Designing a nanobody against a hexapeptide repeat protein

A tryptophan, the only one in the target sequence, sits in a loop at the binding site of this transferase family hexapeptide repeat protein from Georgenia. Around it lie aspartates, arginines and strands bearing leucines and tyrosines. Every structure and binding outcome here comes from computation, and none has been measured.

Target sequence: MRPTHVELEDDDGTVLRYFHHDNGGGLVESSASVHPTAFVAAGAYVDPGAQVGAGARVGAGAWIDRRAVVGEGAVVGQDAHVGRRAVVGPDAVVGPRARIGQDARIGSRVSVPVDSQVEAGAAIAVARRQGGIGTAA

Starting nanobody: DVQLVESGGGLVQPGGSLRLSCAASESISGIRRLAWYRQGPGEQRELVAVIFRRGSANYADSVKGRFTISRDNAKNMVYLLMSNLRPEDTAVYYCNRMPPGPWGQGTQVTVSS

Structure prediction before any mutation:
Amino acid sequence: MRPTHVELEDDDGTVLRYFHHDNGGGLVESSASVHPTAFVAAGAYVDPGAQVGAGARVGAGAWIDRRAVVGEGAVVGQDAHVGRRAVVGPDAVVGPRARIGQDARIGSRVSVPVDSQVEAGAAIAVARRQGGIGTAA
Amino acid sequence: DVQLVESGGGLVQPGGSLRLSCAASESISGIRRLAWYRQGPGEQRELVAVIFRRGSANYADSVKGRFTISRDNAKNMVYLLMSNLRPEDTAVYYCNRMPPGPWGQGTQVTVSS
């Protein structure tokens, strides 16, 4: 039997429906697309229009915001926020409590440190340490 | 991040009322969804009520008709008015955004004869 879901009506009458994802128990809004093999931990939220690819892992308390994309095999740490329309590339790692600004793009296999903030619209194609190449397209 | 501090809990008899308050450290006017959660003894934390920026409110089935969430954006306050309280409403109540950020200490509500 289907478990309970969370239903919210916003200020303009739009109804949001969140269901528990089988792999991990996190809440996924009905218009989001989460691959069955992705793990979405209990306490995480995947908002409208977001996409979470095969084998990705979304940690407890993490928030995958509206229309954000989490690539195949990517890891989003506990309590992290992937902002609206942001893209986390395949196999990238977003550290715990990191905040990825809206429209930011995190390249494949890039690691974003714990507690860090990625500016809205930023593109990080390679991991940066000391003034490296991270601002290229 | 905004800090949210809960207060107003206490011991109340069944059928009684209580008003919880949540004070924010900074402006809440930009926070789309604010919510009350609760955690009973040995239970997982559950969503109780959600209020959107312009006042649209949503409630868990177990509290509909008895609880009222409100927000005062000018005073940076969120409230939960609880009426007709029952022993099963006994819990630590938490205020947060939805989805939640860091949790505060909460405020204990105990409904007992």

Residues are numbered sequentially along each chain, not by an antibody scheme. Each mutant changes the nanobody and is compared with the reference, the best design so far, which is initially the starting sequence.

Problem: What does N to E at position 58, in CDR2, do?

Solution: Predicted binding is about unchanged, so the reference stays. N58 packs on target L8 and hydrogen-bonds to the backbone of target E9. In a shifted pose, E58 drops that bond and lies against target V6, L8 and L27. Binder V50 and F52 lose packing, while binder R32 gains salt bridges to target D11 and D65, which may compensate.

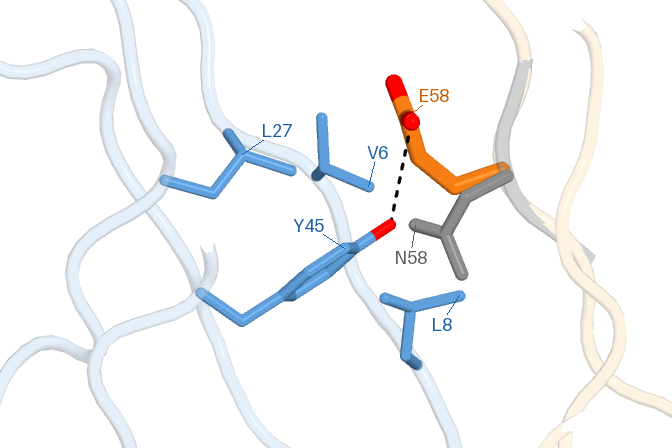
N to E at 58 near target V6, L8 and L27, with the old binder laid onto the new pose (old side chain gray, new orange, target blue). The close-ups each come from a single predicted structure, whose polar contacts are dashed; some don't hold up in repeat predictions, and the text doesn't count them.

Problem: How does M to F at position 98, in CDR3, fare?

Solution: It brings a predicted gain and becomes the reference. F98 keeps methionine's packing on target L8 and Y45 and also reaches target Y18, so a flat ring probably fills this hydrophobic patch better. Binder R32, in CDR1, now forms a salt bridge with target D65 and rests against target R84 despite their like charges.

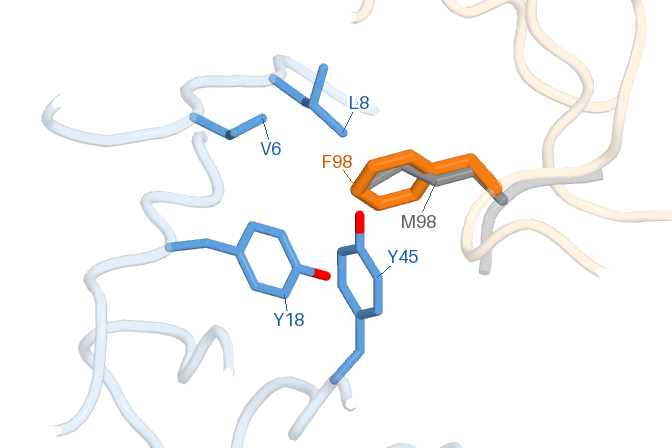
M to F at 98, with target L8, Y18 and Y45.

Problem: What follows from N to R at position 58?

Solution: A large predicted loss follows. Asparagine fits against target L8 and the E9 backbone, but the arginine mutant has no reliable pose. The longer, positive side chain may be hard to accommodate beside this strand.

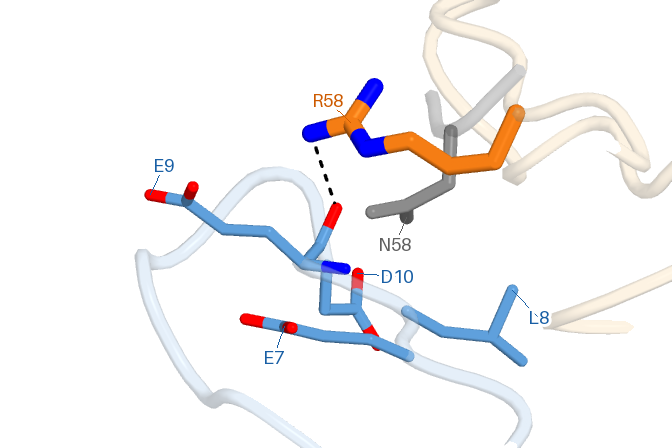
N to R at 58, with target E7, L8 and E9.

Problem: What is the effect of F to L at position 52, in CDR2?

Solution: The predicted loss is large. F52 spans target L8, E9, D10 and D11, whereas leucine touches only D10. The pose moves, and binder R32 leaves target D65 and R84. Hydrophobicity alone seems insufficient without the ring's broad face.

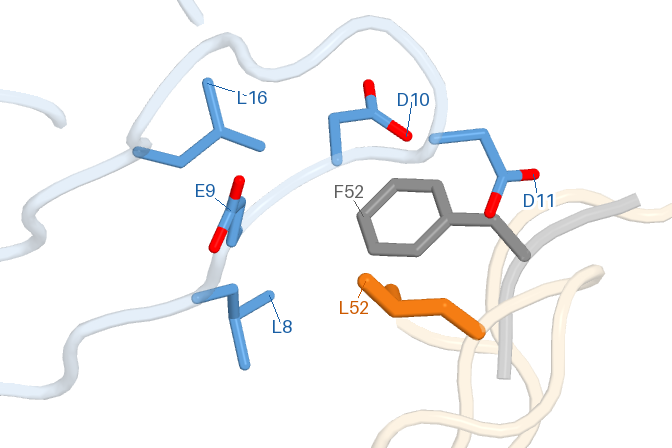
F to L at 52, with target L8 through D11.

Problem: How does F to A at position 98 compare?

Solution: This is a predicted loss. The ring's packing on target L8, Y18 and Y45 disappears, and alanine meets target W63 in a shifted pose. Binder R33 also loses its hydrogen bond to target Y18. New contacts, including a salt bridge from binder R53 to target D11, apparently cannot replace a filled patch.

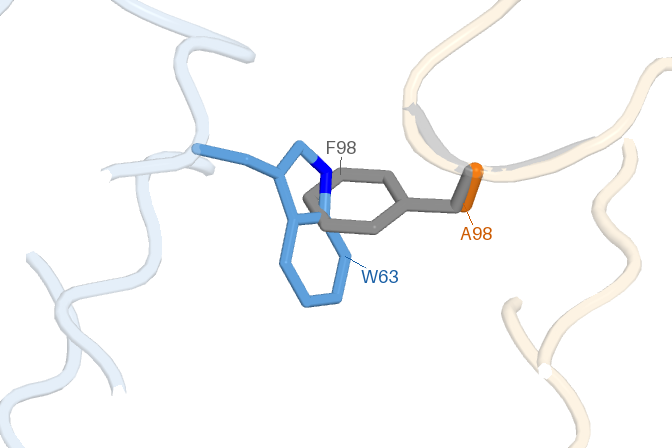
F to A at 98 beside target W63, with the old binder laid onto the new pose.

Problem: What happens with F to Y at position 52?

Solution: The mutant suffers a large predicted loss. Phenylalanine lies along target L8 through D11, but with tyrosine the complex has no dependable arrangement. The added hydroxyl may lack room or a partner, though no contacts can confirm this.

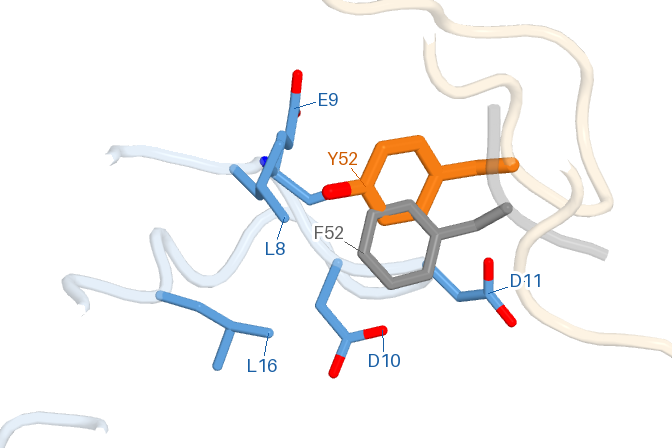
F to Y at 52, with target L8 through D11 and L16.

Problem: What does R to H at position 33, in CDR1, do?

Solution: It causes a large predicted loss, and the pose becomes uncertain. R33 hydrogen-bonds to target Y18 and forms a salt bridge with target D47. Histidine, shorter and mostly uncharged, probably cannot serve both partners.

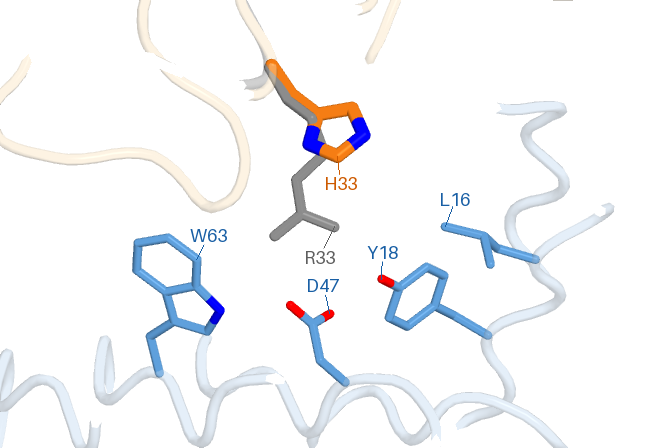
R to H at 33 near target Y18 and D47, with the mutant laid onto the earlier pose.

Problem: How does N to I at position 58 fare?

Solution: Here the prediction is a large loss, with no trustworthy pose. Isoleucine cannot make asparagine's hydrogen bond to the target E9 backbone. Glutamate gave up that bond without a predicted cost, however, so the branched, nonpolar shape may also matter.

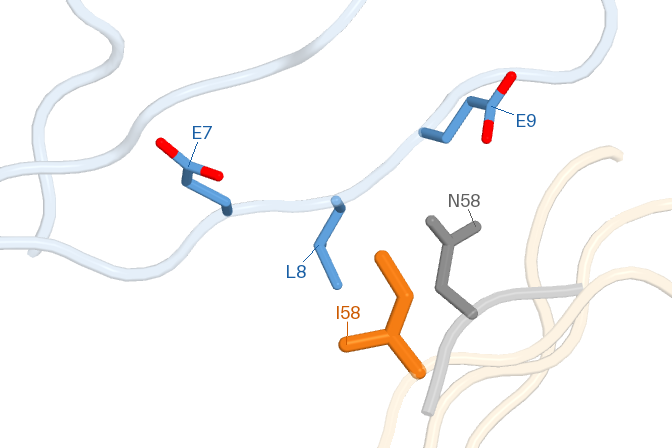
N to I at 58, with target E7, L8 and E9.

Problem: What comes of R to I at position 33?

Solution: A large predicted loss results. Arginine's links to target Y18 and D47 give way to a glancing contact with target L16, and binder R32 loses target D65 and R84. Together with the histidine result, this suggests the position needs both reach and positive charge.

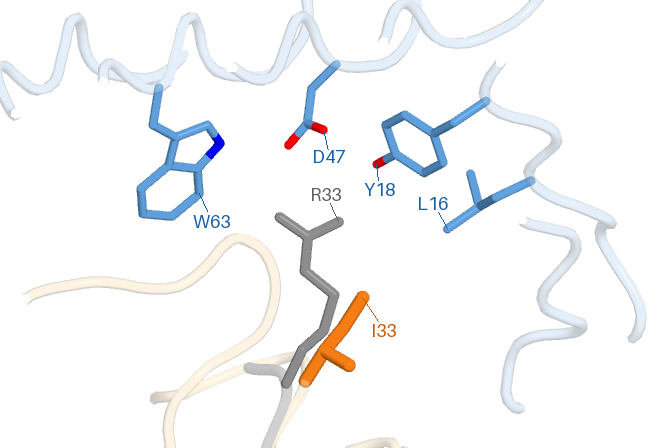
R to I at 33, with target L16, Y18 and D47.

Problem: What is the effect of N to Y at position 58?

Solution: It produces a large predicted loss. Tyrosine packs on target V6 and L8 but lacks the bond to the E9 backbone. The pose shifts, and binder R33 finds target D10 while losing Y18. Binder R32 parts from target D65 and R84. The ring's bulk may push the nanobody out of register.

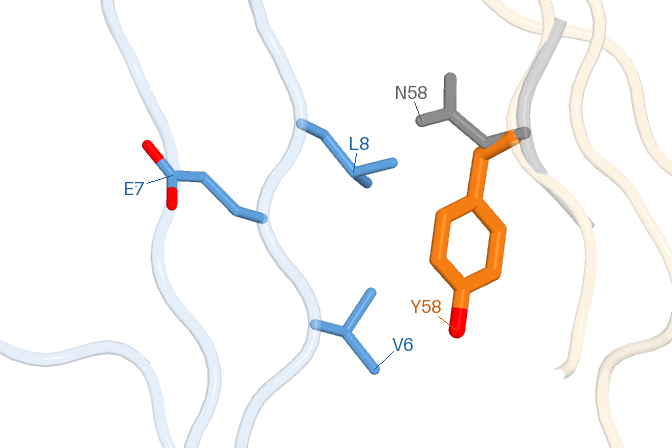
N to Y at 58 near target V6 and L8, with the old binder laid onto the new pose.

Problem: How does P to M at position 99, in CDR3, compare?

Solution: The outcome is a large predicted loss. Methionine keeps proline's packing on target Y45 and W63 and adds target G61 and A62. However, binder R97 comes off target W63, and binder R32 off target D65 and R84. Proline's rigidity may hold the loop in a useful shape.

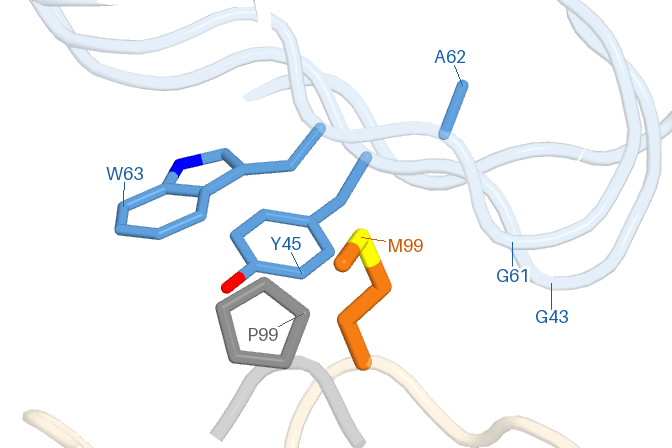
P to M at 99, with target Y45, G61, A62 and W63.

Problem: What happens with R to L at position 97, in CDR3?

Solution: There is a large predicted loss. Binder R97 rests on target W63, close to the like charge of target R99, while leucine makes no lasting contact. Arginine's long, flat-ended side chain suits tryptophan, and that packing seems to outweigh any repulsion.

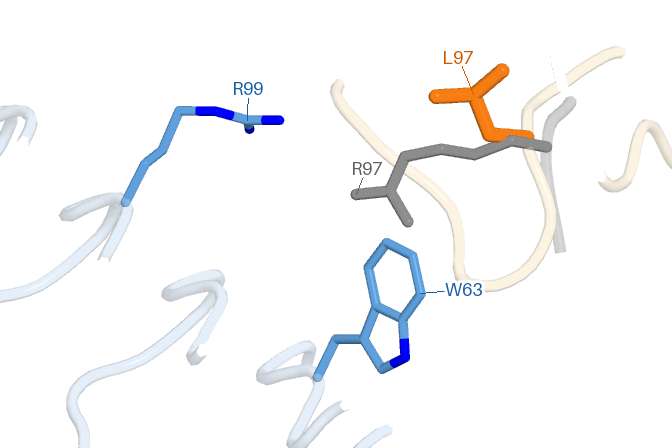
R to L at 97, with target W63 and R99.

Problem: What does R to H at position 32 do?

Solution: The mutation carries a large predicted loss. Arginine pairs with target D65 and packs on target R84, but histidine holds on to nothing consistently. Binder R97 also leaves target W63. Histidine probably lacks the length and charge to secure this area.

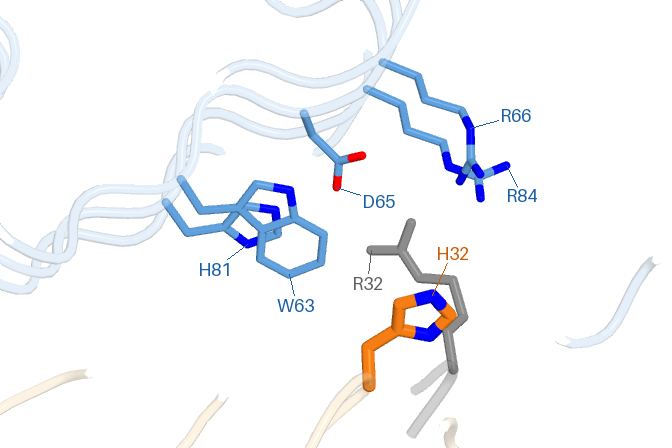
R to H at 32, with target W63, D65 and R84.

Problem: How does F to K at position 52 fare?

Solution: It gives a large predicted loss and no well-defined pose. Although phenylalanine lies against the target's acidic E9, D10 and D11, a positive charge is no substitute. Lysine presumably lacks the flat surface to cover that stretch and target L8.

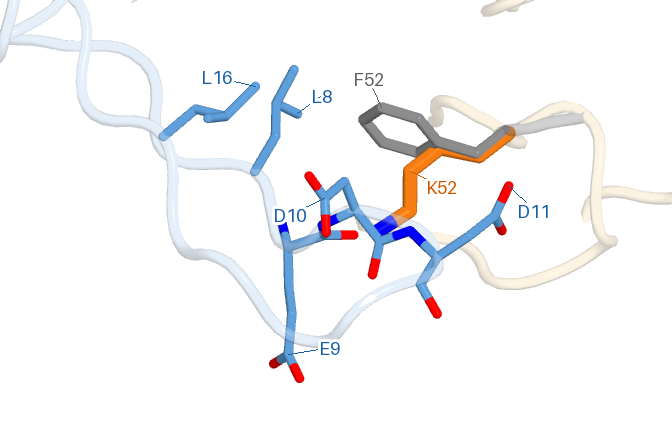
F to K at 52 near target L8 through D11, with the mutant laid onto the earlier pose.

Problem: What follows from S to F at position 56, in CDR2?

Solution: The predicted loss is large. Serine hydrogen-bonds to target D11 and the D10 backbone, while phenylalanine finds no stable contact. The pose shifts, separating binder R54 from target D12 and binder R33 from target Y18. A rigid, nonpolar ring seems ill suited to this acidic loop.

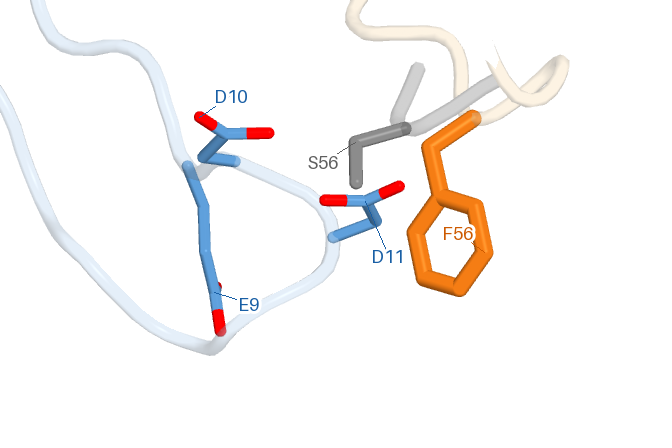
S to F at 56, with target E9, D10 and D11.

Problem: What follows from S to K at position 56?

Solution: The result is a predicted gain, and this mutant becomes the reference. Lysine gives up serine's side-chain hydrogen bonding but keeps the bond from its own backbone to target D11, and it lies along target E9, D10 and D11. Binder F98 also reaches target V6. A flexible, positive side chain plausibly suits these acids, although no salt bridge from it appears.

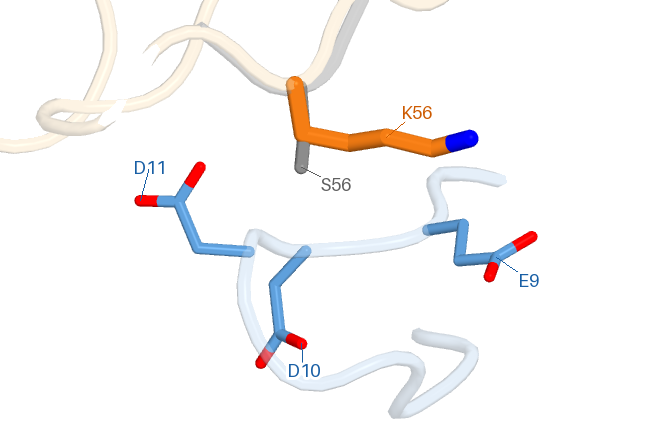
S to K at 56, with target E9, D10 and D11.

Problem: With binder K56 in place, what does F to Y at position 52 do?

Solution: It leads to a large predicted loss. Tyrosine retains packing on target L8, E9 and D10 but misses D11, and binder R32 loses target D65 and R84. The local change is too modest to explain the outcome fully, but the hydroxyl is disfavored in both backgrounds.

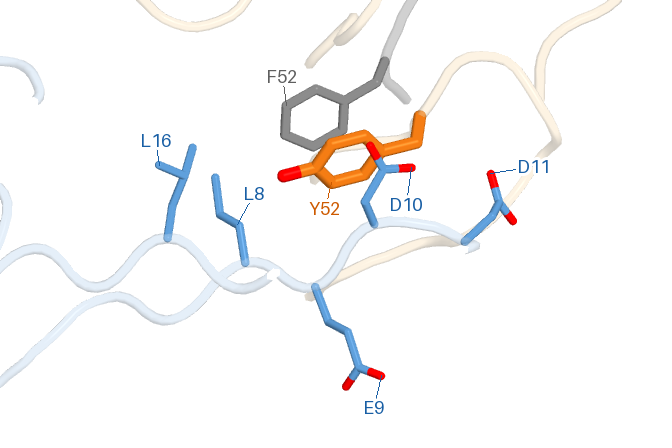
F to Y at 52 alongside target L8, E9, D10 and D11.

The best design overall carries M to F at position 98 and S to K at position 56. It shows a large predicted gain over the start, and its interface is modelled with confidence.

Final nanobody: DVQLVESGGGLVQPGGSLRLSCAASESISGIRRLAWYRQGPGEQRELVAVIFRRGKANYADSVKGRFTISRDNAKNMVYLLMSNLRPEDTAVYYCNRFPPGPWGQGTQVTVSS

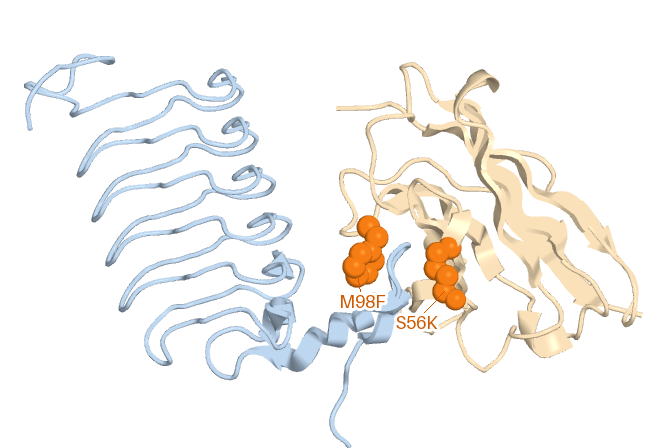
The whole final complex, with the target pale blue, the binder pale orange and the changed side chains as orange spheres.

Against this target, the predictions favor phenylalanine at binder position 98, on target V6, L8, Y18 and Y45, and at position 52, along target L8 through D11. They favor arginine at binder positions 32, 33 and 97, reaching target D65, D47 and W63 respectively, and proline at position 99 against target Y45 and W63. Beside the acidic loop, where the backbone of binder residues 53 to 56 bonds to target D11, lysine is preferred at 56. Position 58 suits asparagine, with glutamate tolerated in the starting background.

The predictions argue against shortening those arginines, shrinking residue 98, putting methionine at 99 or phenylalanine at 56, and using leucine, tyrosine or lysine at 52. They also disfavor arginine, isoleucine and tyrosine at 58. Extra local packing is not enough when established contacts elsewhere fall away.